Refining a nanobody against a CsbD family protein

The target was a CsbD family protein from a Betaproteobacteria bacterium: MDWTLIEKNWAEYQLNAKARWTRLSREDLEAIGGKRDRLIARVREVYSLDEPQAREQVDAWQGALRKISPFK

The starting binder was a nanobody: QVQLQESGGGLVQPGGSLRLSCAASGLVSSIGLFGWFRQAPGKEREFVAMIDRDGSFRDYADSVKGRFTISRDNGKNTVYLQMDSLKPEDTAVYYCAAFGELGESGDDEEDYISWGQGTQVTVSS

A model of the two together, with the target as the first chain:
């Protein structure tokens, strides 16, 4: 699943992201808008991670989406 | 490991109401989000409603908004779907789902979604 498709379908994928990072608020998910860099930045802030740690989580989540997304 | 048990399905006339229940057991502390999904014969499974563990995050499919209400019991791991103003197109098997919080340990190999067995809802005159 590439980030172009994630962004285009963010209305669907934001719920999957909420399930992965349950501390993200509705406002967080709306502001992220399906953009990789924004998701990384917010995960860093909310979970107190450094950038490589947050990127690793986001990339792992992206890689698993086809396998674990019930919303499609 | 989380186990989910749905109940409350049945046959109802158009305009009627049903209340579905989903009881979770097992590693329930790992659940961050609950959802209801449905699948009608010959169709793909579709999202119906979701609620997070404290009830502050709720969302619904457009097709059920205003008619269905998701809720949960405080202090218990039971989620409900109140279905009002039912229509024949709501006929489907309804599944409860639980989404485990992957946290910092996010393991791609673990299935973080648990599914119930499904409960049949039939809306027919």
């Amino acid at each position: 699943m590439d980030w172009t498709l994630i962004e285009k379908n963010w209305a669907e994928y934001q719920l999957n992201a909420k399930a992965r990072w349950t501390r993200l608020s509705r406002e967080d998910l709306e502001a992220i808008g399906g953009k990789r860099d924004r998701l990384i930045a917010r995960v860093r802030e909310v979970y107190s991670l450094d950038e490589p740690q947050a990127r690793e989580q986001v990339d792992a989540w992206q890689g698993a989406l086809r396998k674990i997304s019930p919303f499609k | 490991q989380v186990q989910l048990q749905e109940s409350g399905g049945g046959l109802v006339q158009p305009g009627g109401s049903l209340r579905l229940s989903c009881a979770a057991s097992g590693l329930v502390s790992s659940i961050g989000l609950f959802g209801w999904f449905r699948q009608a014969p010959g169709k793909e499974r579709e999202f119906v409603a979701m609620i997070d563990r404290d009830g502050s995050f709720r969302d619904y499919a457009d097709s059920v908004k205003g008619r269905f209400t998701i809720s949960r019991d405080n202090g218990k791991n039971t989620v409900y779907l109140q279905m009002d103003s039912l229509k024949p197109e709501d006929t489907a098997v309804y599944y409860c789902a639980a989404f485990g919080e992957l946290g910092e340990s996010g393991d791609d190999e673990e299935d973080y979604i648990s599914w119930g067995q499904g409960t049949q809802v039939t809306v027919s005159s």

The site combined helical target residues, including L15, K18, A19, R20 and R26, with loop residues T22, P70 and F71. The nanobody's CDR1 and CDR2 loops covered the area around target L15 and K18, its framework aromatics lay against P70 and F71, and CDR3 reached R20 and T22. Residues are numbered sequentially along each chain, not by an antibody scheme. All structures and binding effects here were computed, and experiments might show otherwise.

The starting design served as the current lead for the first variant, G32→Y + E101→S, which was predicted to diminish binding. G32 in CDR1 had only grazed target T22, while E101 in CDR3 had hydrogen-bonded to it. The variant could not be placed reliably on the target, so crowding by the tyrosine and loss of that bond were only possible explanations.

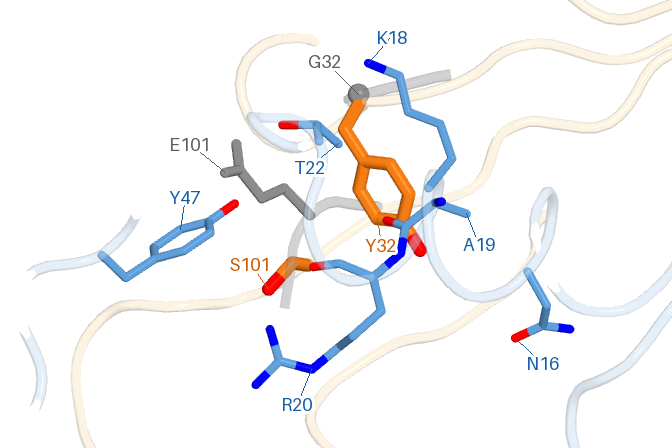
G32→Y + E101→S laid onto the earlier pose near target K18, A19, R20 and T22, with old side chains gray, new ones orange and target residues blue. Here and below, any dashes link polar atoms that lie close in one sampled model; only those that persist from model to model count as bonds in the text.

E101→D + D108→S, both in CDR3, was expected to help greatly. Where the glutamate had bonded only to target T22, the shorter aspartate rested against W21, T22 and Y47 and hydrogen-bonded to Y47 and to both the side chain and backbone of T22. S108 gained just a light touch on target R20 and A60. A better-placed carboxylate was therefore the likelier cause, though neither change was tested alone. This variant became the current lead.

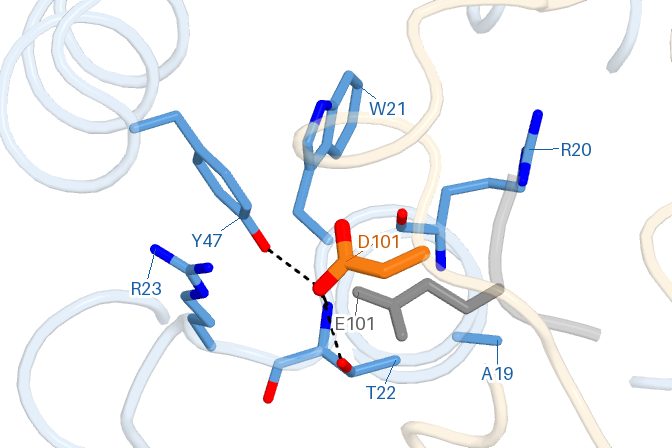
E101→D among target W21, T22, R23 and Y47.

With G32→D + D59→E, binding was predicted to diminish. D32 gained a hydrogen bond to target T22, and E59 in CDR2 kept the aspartate's contact with target L15 and its salt bridge to R26. However, binder D52 lost its salt bridge to target K18, which may have outweighed the new bond.

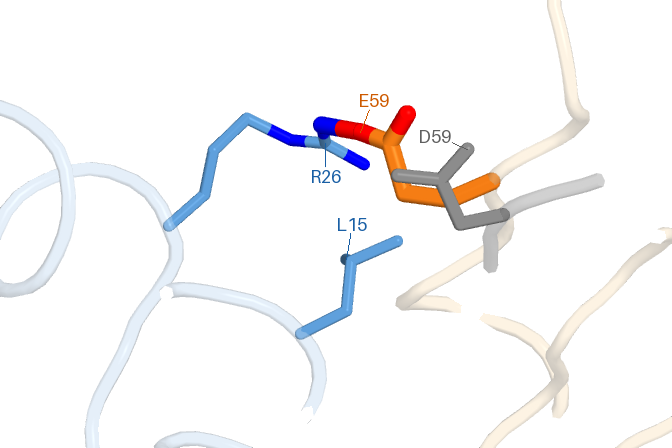
D59→E beside target L15 and R26.

The single CDR3 change Y112→L was expected to hurt. The tyrosine had lain against target R20, which the leucine hardly reached. A broad aromatic ring probably offered the arginine a better surface than a shorter, branched side chain could.

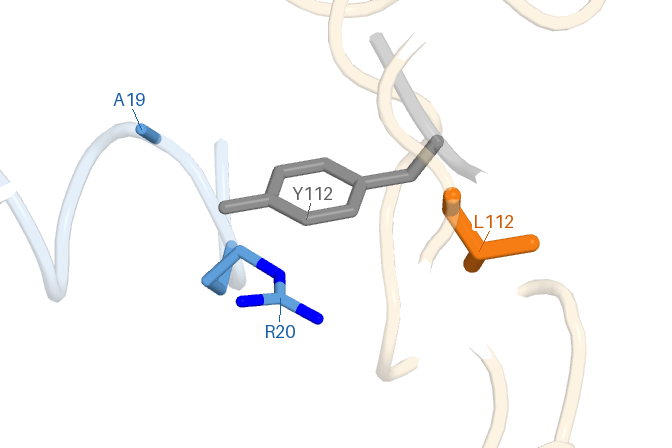
Y112→L beside target A19 and R20.

L102→D + E104→Y was predicted to leave binding about the same, and the current lead stayed. In CDR3, L102 had contacted target R20 and shared a backbone hydrogen bond with it, whereas D102 made no lasting contact. E104 had touched target Y47 and formed a salt bridge with R23, whereas Y104 only brushed target R20 and Q57. The contacts did not explain why these losses cost so little.

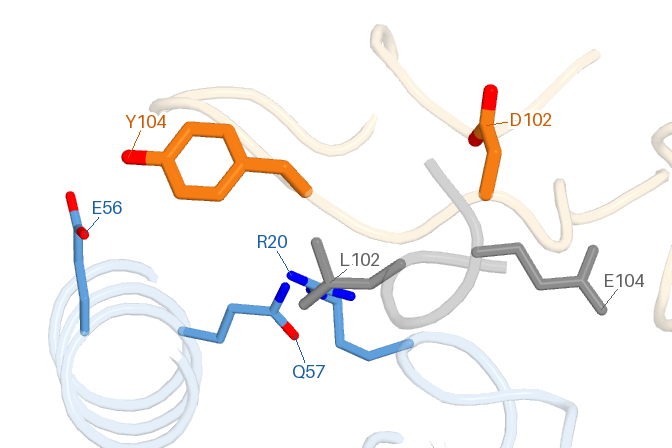
L102→D + E104→Y near target R20, E56 and Q57, with the old binder laid onto the new pose.

Next came F34→Y + L102→P, which was predicted to boost binding. Position 34 in CDR1 made no stable target contact with either ring. Proline gave up the leucine's backbone hydrogen bond to target R20 but nestled against target R20, W21, Y47 and Q57. Its compact ring may have fitted this partly aromatic patch and stiffened CDR3, although an indirect contribution from Y34 remained possible. Both changes were carried forward.

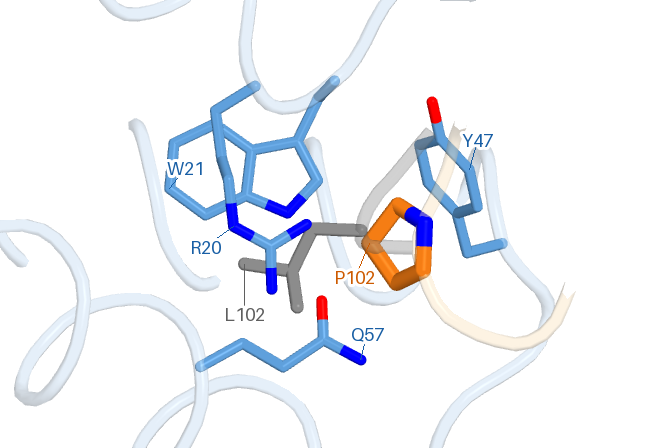
L102→P among target R20, W21, Y47 and Q57.

The CDR3 pair G100→R + E104→D was expected to help. R100 only skimmed target R20, much as the glycine had, and D104 lost the glutamate's salt bridge to target R23. Meanwhile, binder D101 gained contact with R23 and a hydrogen bond to its backbone, and P102 drew away from target Q57. The benefit may thus have come from the loop resettling around D101. The pair joined the current lead.

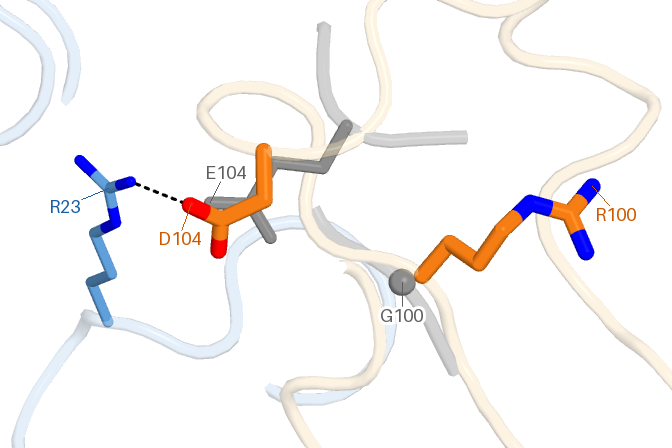
G100→R + E104→D with target R23.

E109→P + Y112→N, further along CDR3, was predicted to diminish binding. The glutamate had scarcely met target R20, while the proline lay against R20, A60 and A64. N112 exchanged the tyrosine's packing against target R20 for a hydrogen bond to the backbone of A19, and binder D101 lost its bond to the target R23 backbone. The new contacts apparently did not repay the losses.

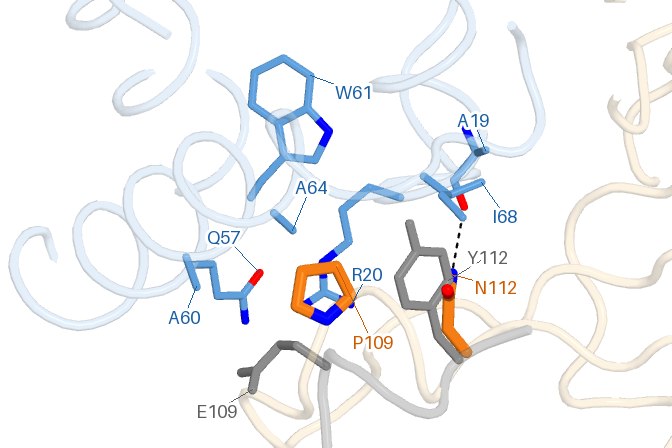
E109→P + Y112→N near target A19, R20, A60 and A64.

On its own, E109→P was also expected to hurt. This time the proline merely grazed target R20, like the glutamate before it, while binder D101 lost packing against target T22 and binder E110 left target I68. Proline restricts the backbone, and here it may have held its neighbours in a less suitable shape.

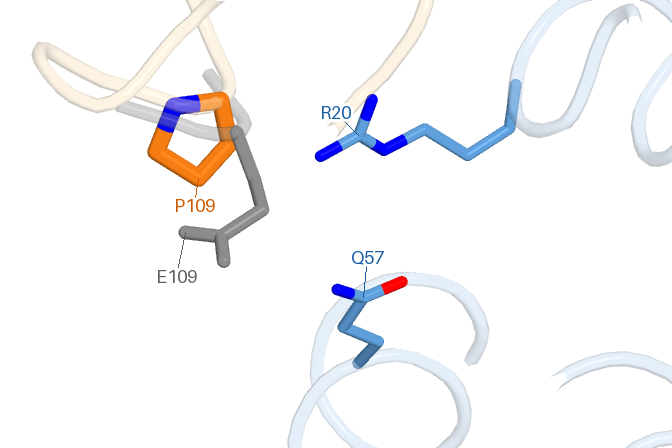
E109→P near target R20 and Q57.

In CDR2, D52→N + F57→N was predicted to diminish binding sharply. D52 had formed a salt bridge with target K18, and F57 had spread across target L15, K18, R26 and L29. No dependable complex emerged for the variant. Removing a charge and a large hydrophobic ring together probably undermined this side of the interface, though their shares could not be separated.

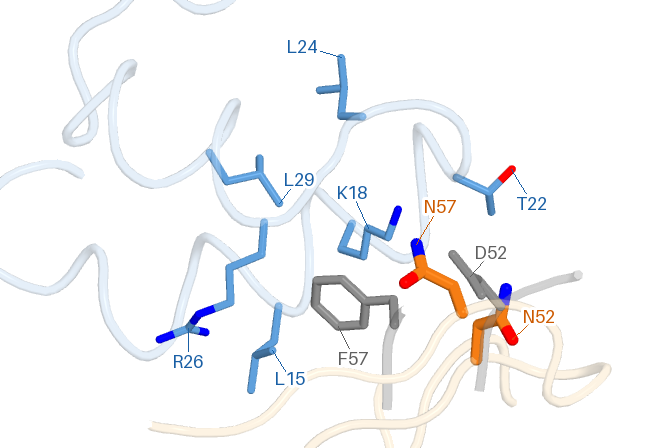
D52→N + F57→N near target L15, K18, R26 and L29.

D59→T + Y112→A was expected to hurt badly. Threonine lost the aspartate's salt bridge to target R26 and most of its contact with L15, while alanine no longer reached target R20. Binder F37, F47 and F57 also lost contact with target P70, F71 and L15, respectively, suggesting that weakening two separate supports had loosened the wider interface.

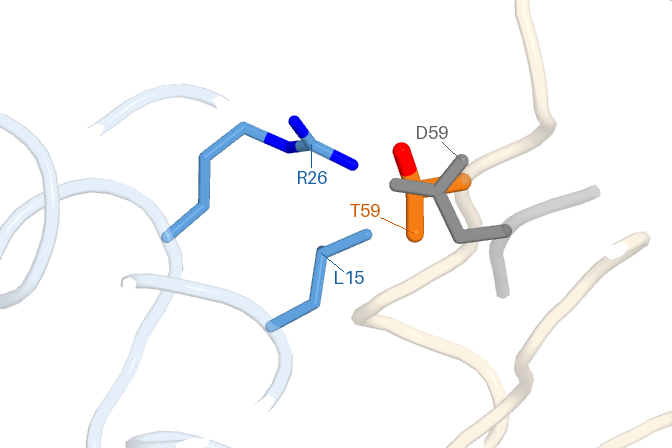
D59→T beside target L15 and R26.

For R58→Y + D101→T, the prediction was greatly diminished binding. R58 in CDR2 had used its backbone to hydrogen-bond to target R26. D101 had hydrogen-bonded to target T22, R23 and Y47 and paired with the charge of R23. The variant's position on the target was uncertain. A neutral threonine seemed unlikely to sustain the aspartate's network, but the tyrosine may also have interfered.

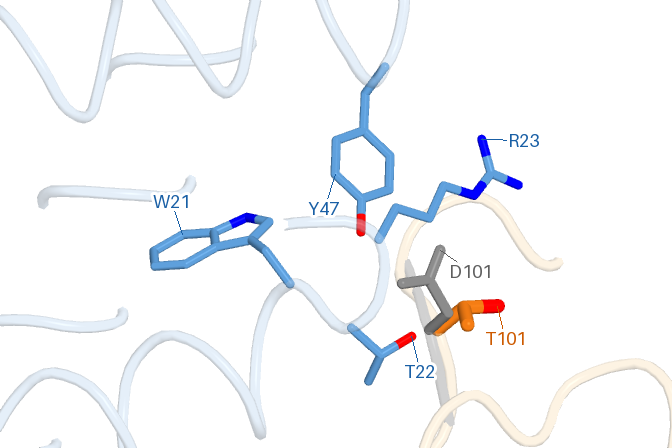
D101→T laid onto the earlier pose near target W21, T22, R23 and Y47.

The combination F57→Q + E110→Y was expected to hurt. Glutamine replaced the phenylalanine's broad packing with a hydrogen bond to the target R26 backbone, and Y110 in CDR3 met target A64 instead of I68. Binder L33 and D101 also lost packing against target A19 and T22, respectively. A polar bond was probably a poor substitute for covering the target's leucines.

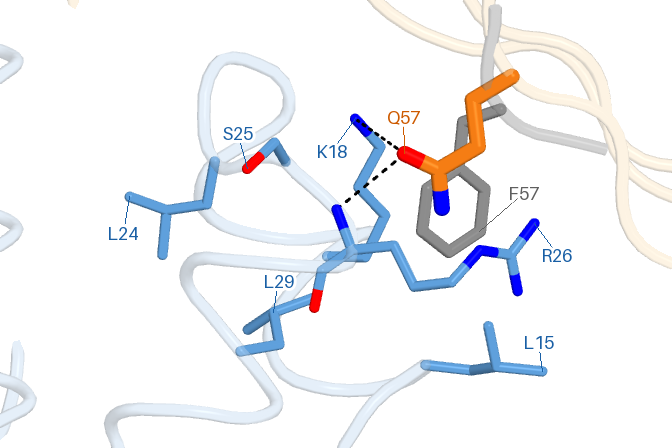
F57→Q among target L15, K18, R26 and L29.

D101→E + P102→G was predicted to diminish binding severely. The restored glutamate engaged only target T22, abandoning R23 and Y47, and glycine kept none of the proline's contacts with target R20, W21 and Y47. The nanobody also shifted on the target. Since the charge was unchanged, the result suggested that side-chain length, loop shape or both mattered here.

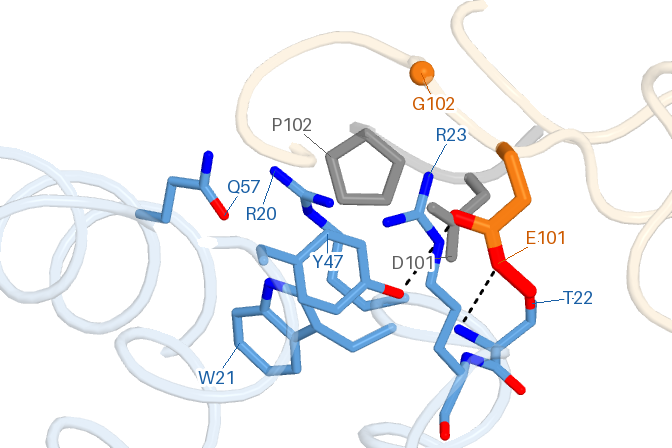
D101→E + P102→G near target R20, W21, T22, R23 and Y47.

E110→L, made alone, was predicted to boost binding. Leucine kept the glutamate's contact with target I68 and added A60, and these nonpolar residues plausibly preferred a hydrocarbon neighbour to a carboxylate. Nearby, the backbone of binder D107 gained a hydrogen bond to target Q57, and S108 settled against target E56 and Q57, although D101 lost its bond to the target R23 backbone. This variant became the current lead.

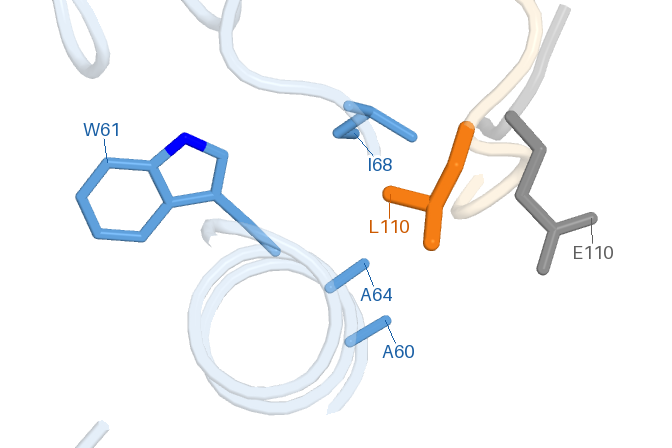
E110→L among target A60, W61, A64 and I68.

Near the start of CDR3, F99→D was expected to hurt greatly. The phenylalanine had rested on target A19 and P70, and with aspartate there was no trustworthy placement of the nanobody. The change probably left a gap and put a charge against a nonpolar surface.

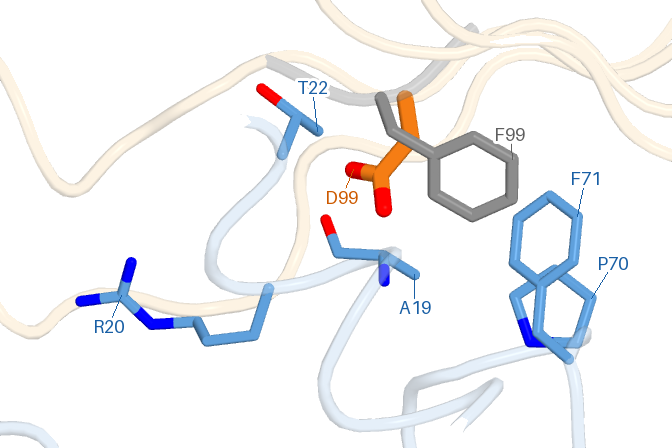
F99→D near target A19, P70 and F71.

D59→S + D104→I was predicted to diminish binding. Serine lost the salt bridge to target R26 and only brushed L15. Isoleucine lost the faint contacts of D104 with target R23, Y47 and L49, and binder S108 slipped off target Q57. As with threonine at position 59, the missing charge was a plausible cause, but again it was not isolated.

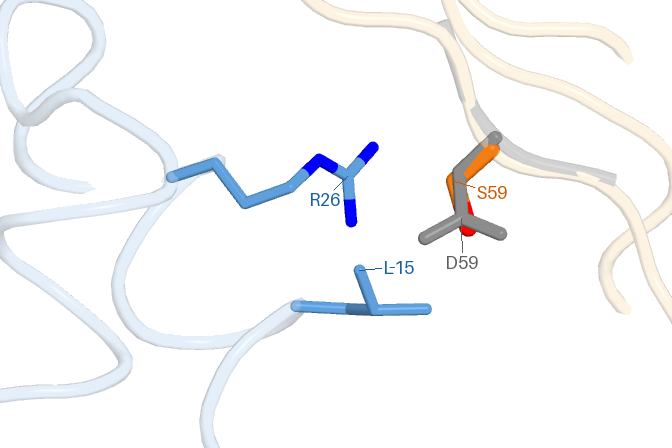
D59→S beside target L15 and R26.

The best design carried F34→Y + G100→R + E101→D + L102→P + E104→D + D108→S + E110→L. Its interface was modelled with confidence, and it was predicted to bind far better than the starting nanobody.

Its sequence was: QVQLQESGGGLVQPGGSLRLSCAASGLVSSIGLYGWFRQAPGKEREFVAMIDRDGSFRDYADSVKGRFTISRDNGKNTVYLQMDSLKPEDTAVYYCAAFRDPGDSGDSELDYISWGQGTQVTVSS

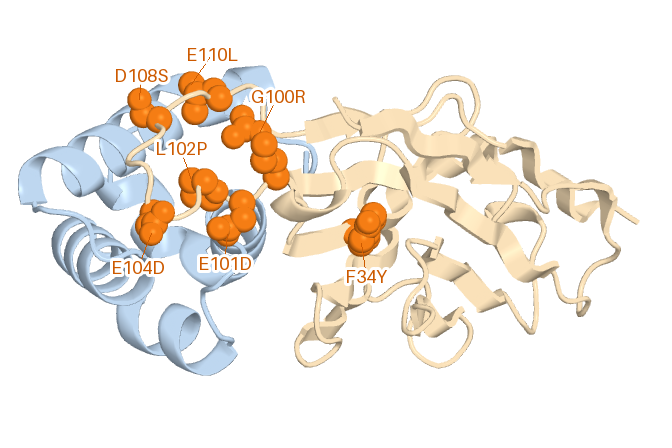
The whole final complex, with the target pale blue, the binder pale orange and side chains that differ from the start as orange spheres.

Overall, the predictions favored a hydrophobic base flanked by well-placed acids. Binder F57 covered target L15 and L29, F99 covered target A19 and P70, and framework F37, F47 and W115 met the target's P70 and F71 loop. Binder D52 and D59 paired with target K18 and R26. In CDR3, the favored residues were a short acid at 101 for target T22, R23 and Y47, proline at 102 against target W21 and Y47, leucine at 110 against target A60 and I68, and an aromatic ring at 112 beside target R20.

The predictions argued most directly against an acid at binder position 99, proline at 109 and loss of the ring at 112. On the evidence of paired changes, they also disfavored larger residues at 32, polar residues at 57, neutral ones at 52 or 59, glycine at 102, and a longer or uncharged side chain at 101.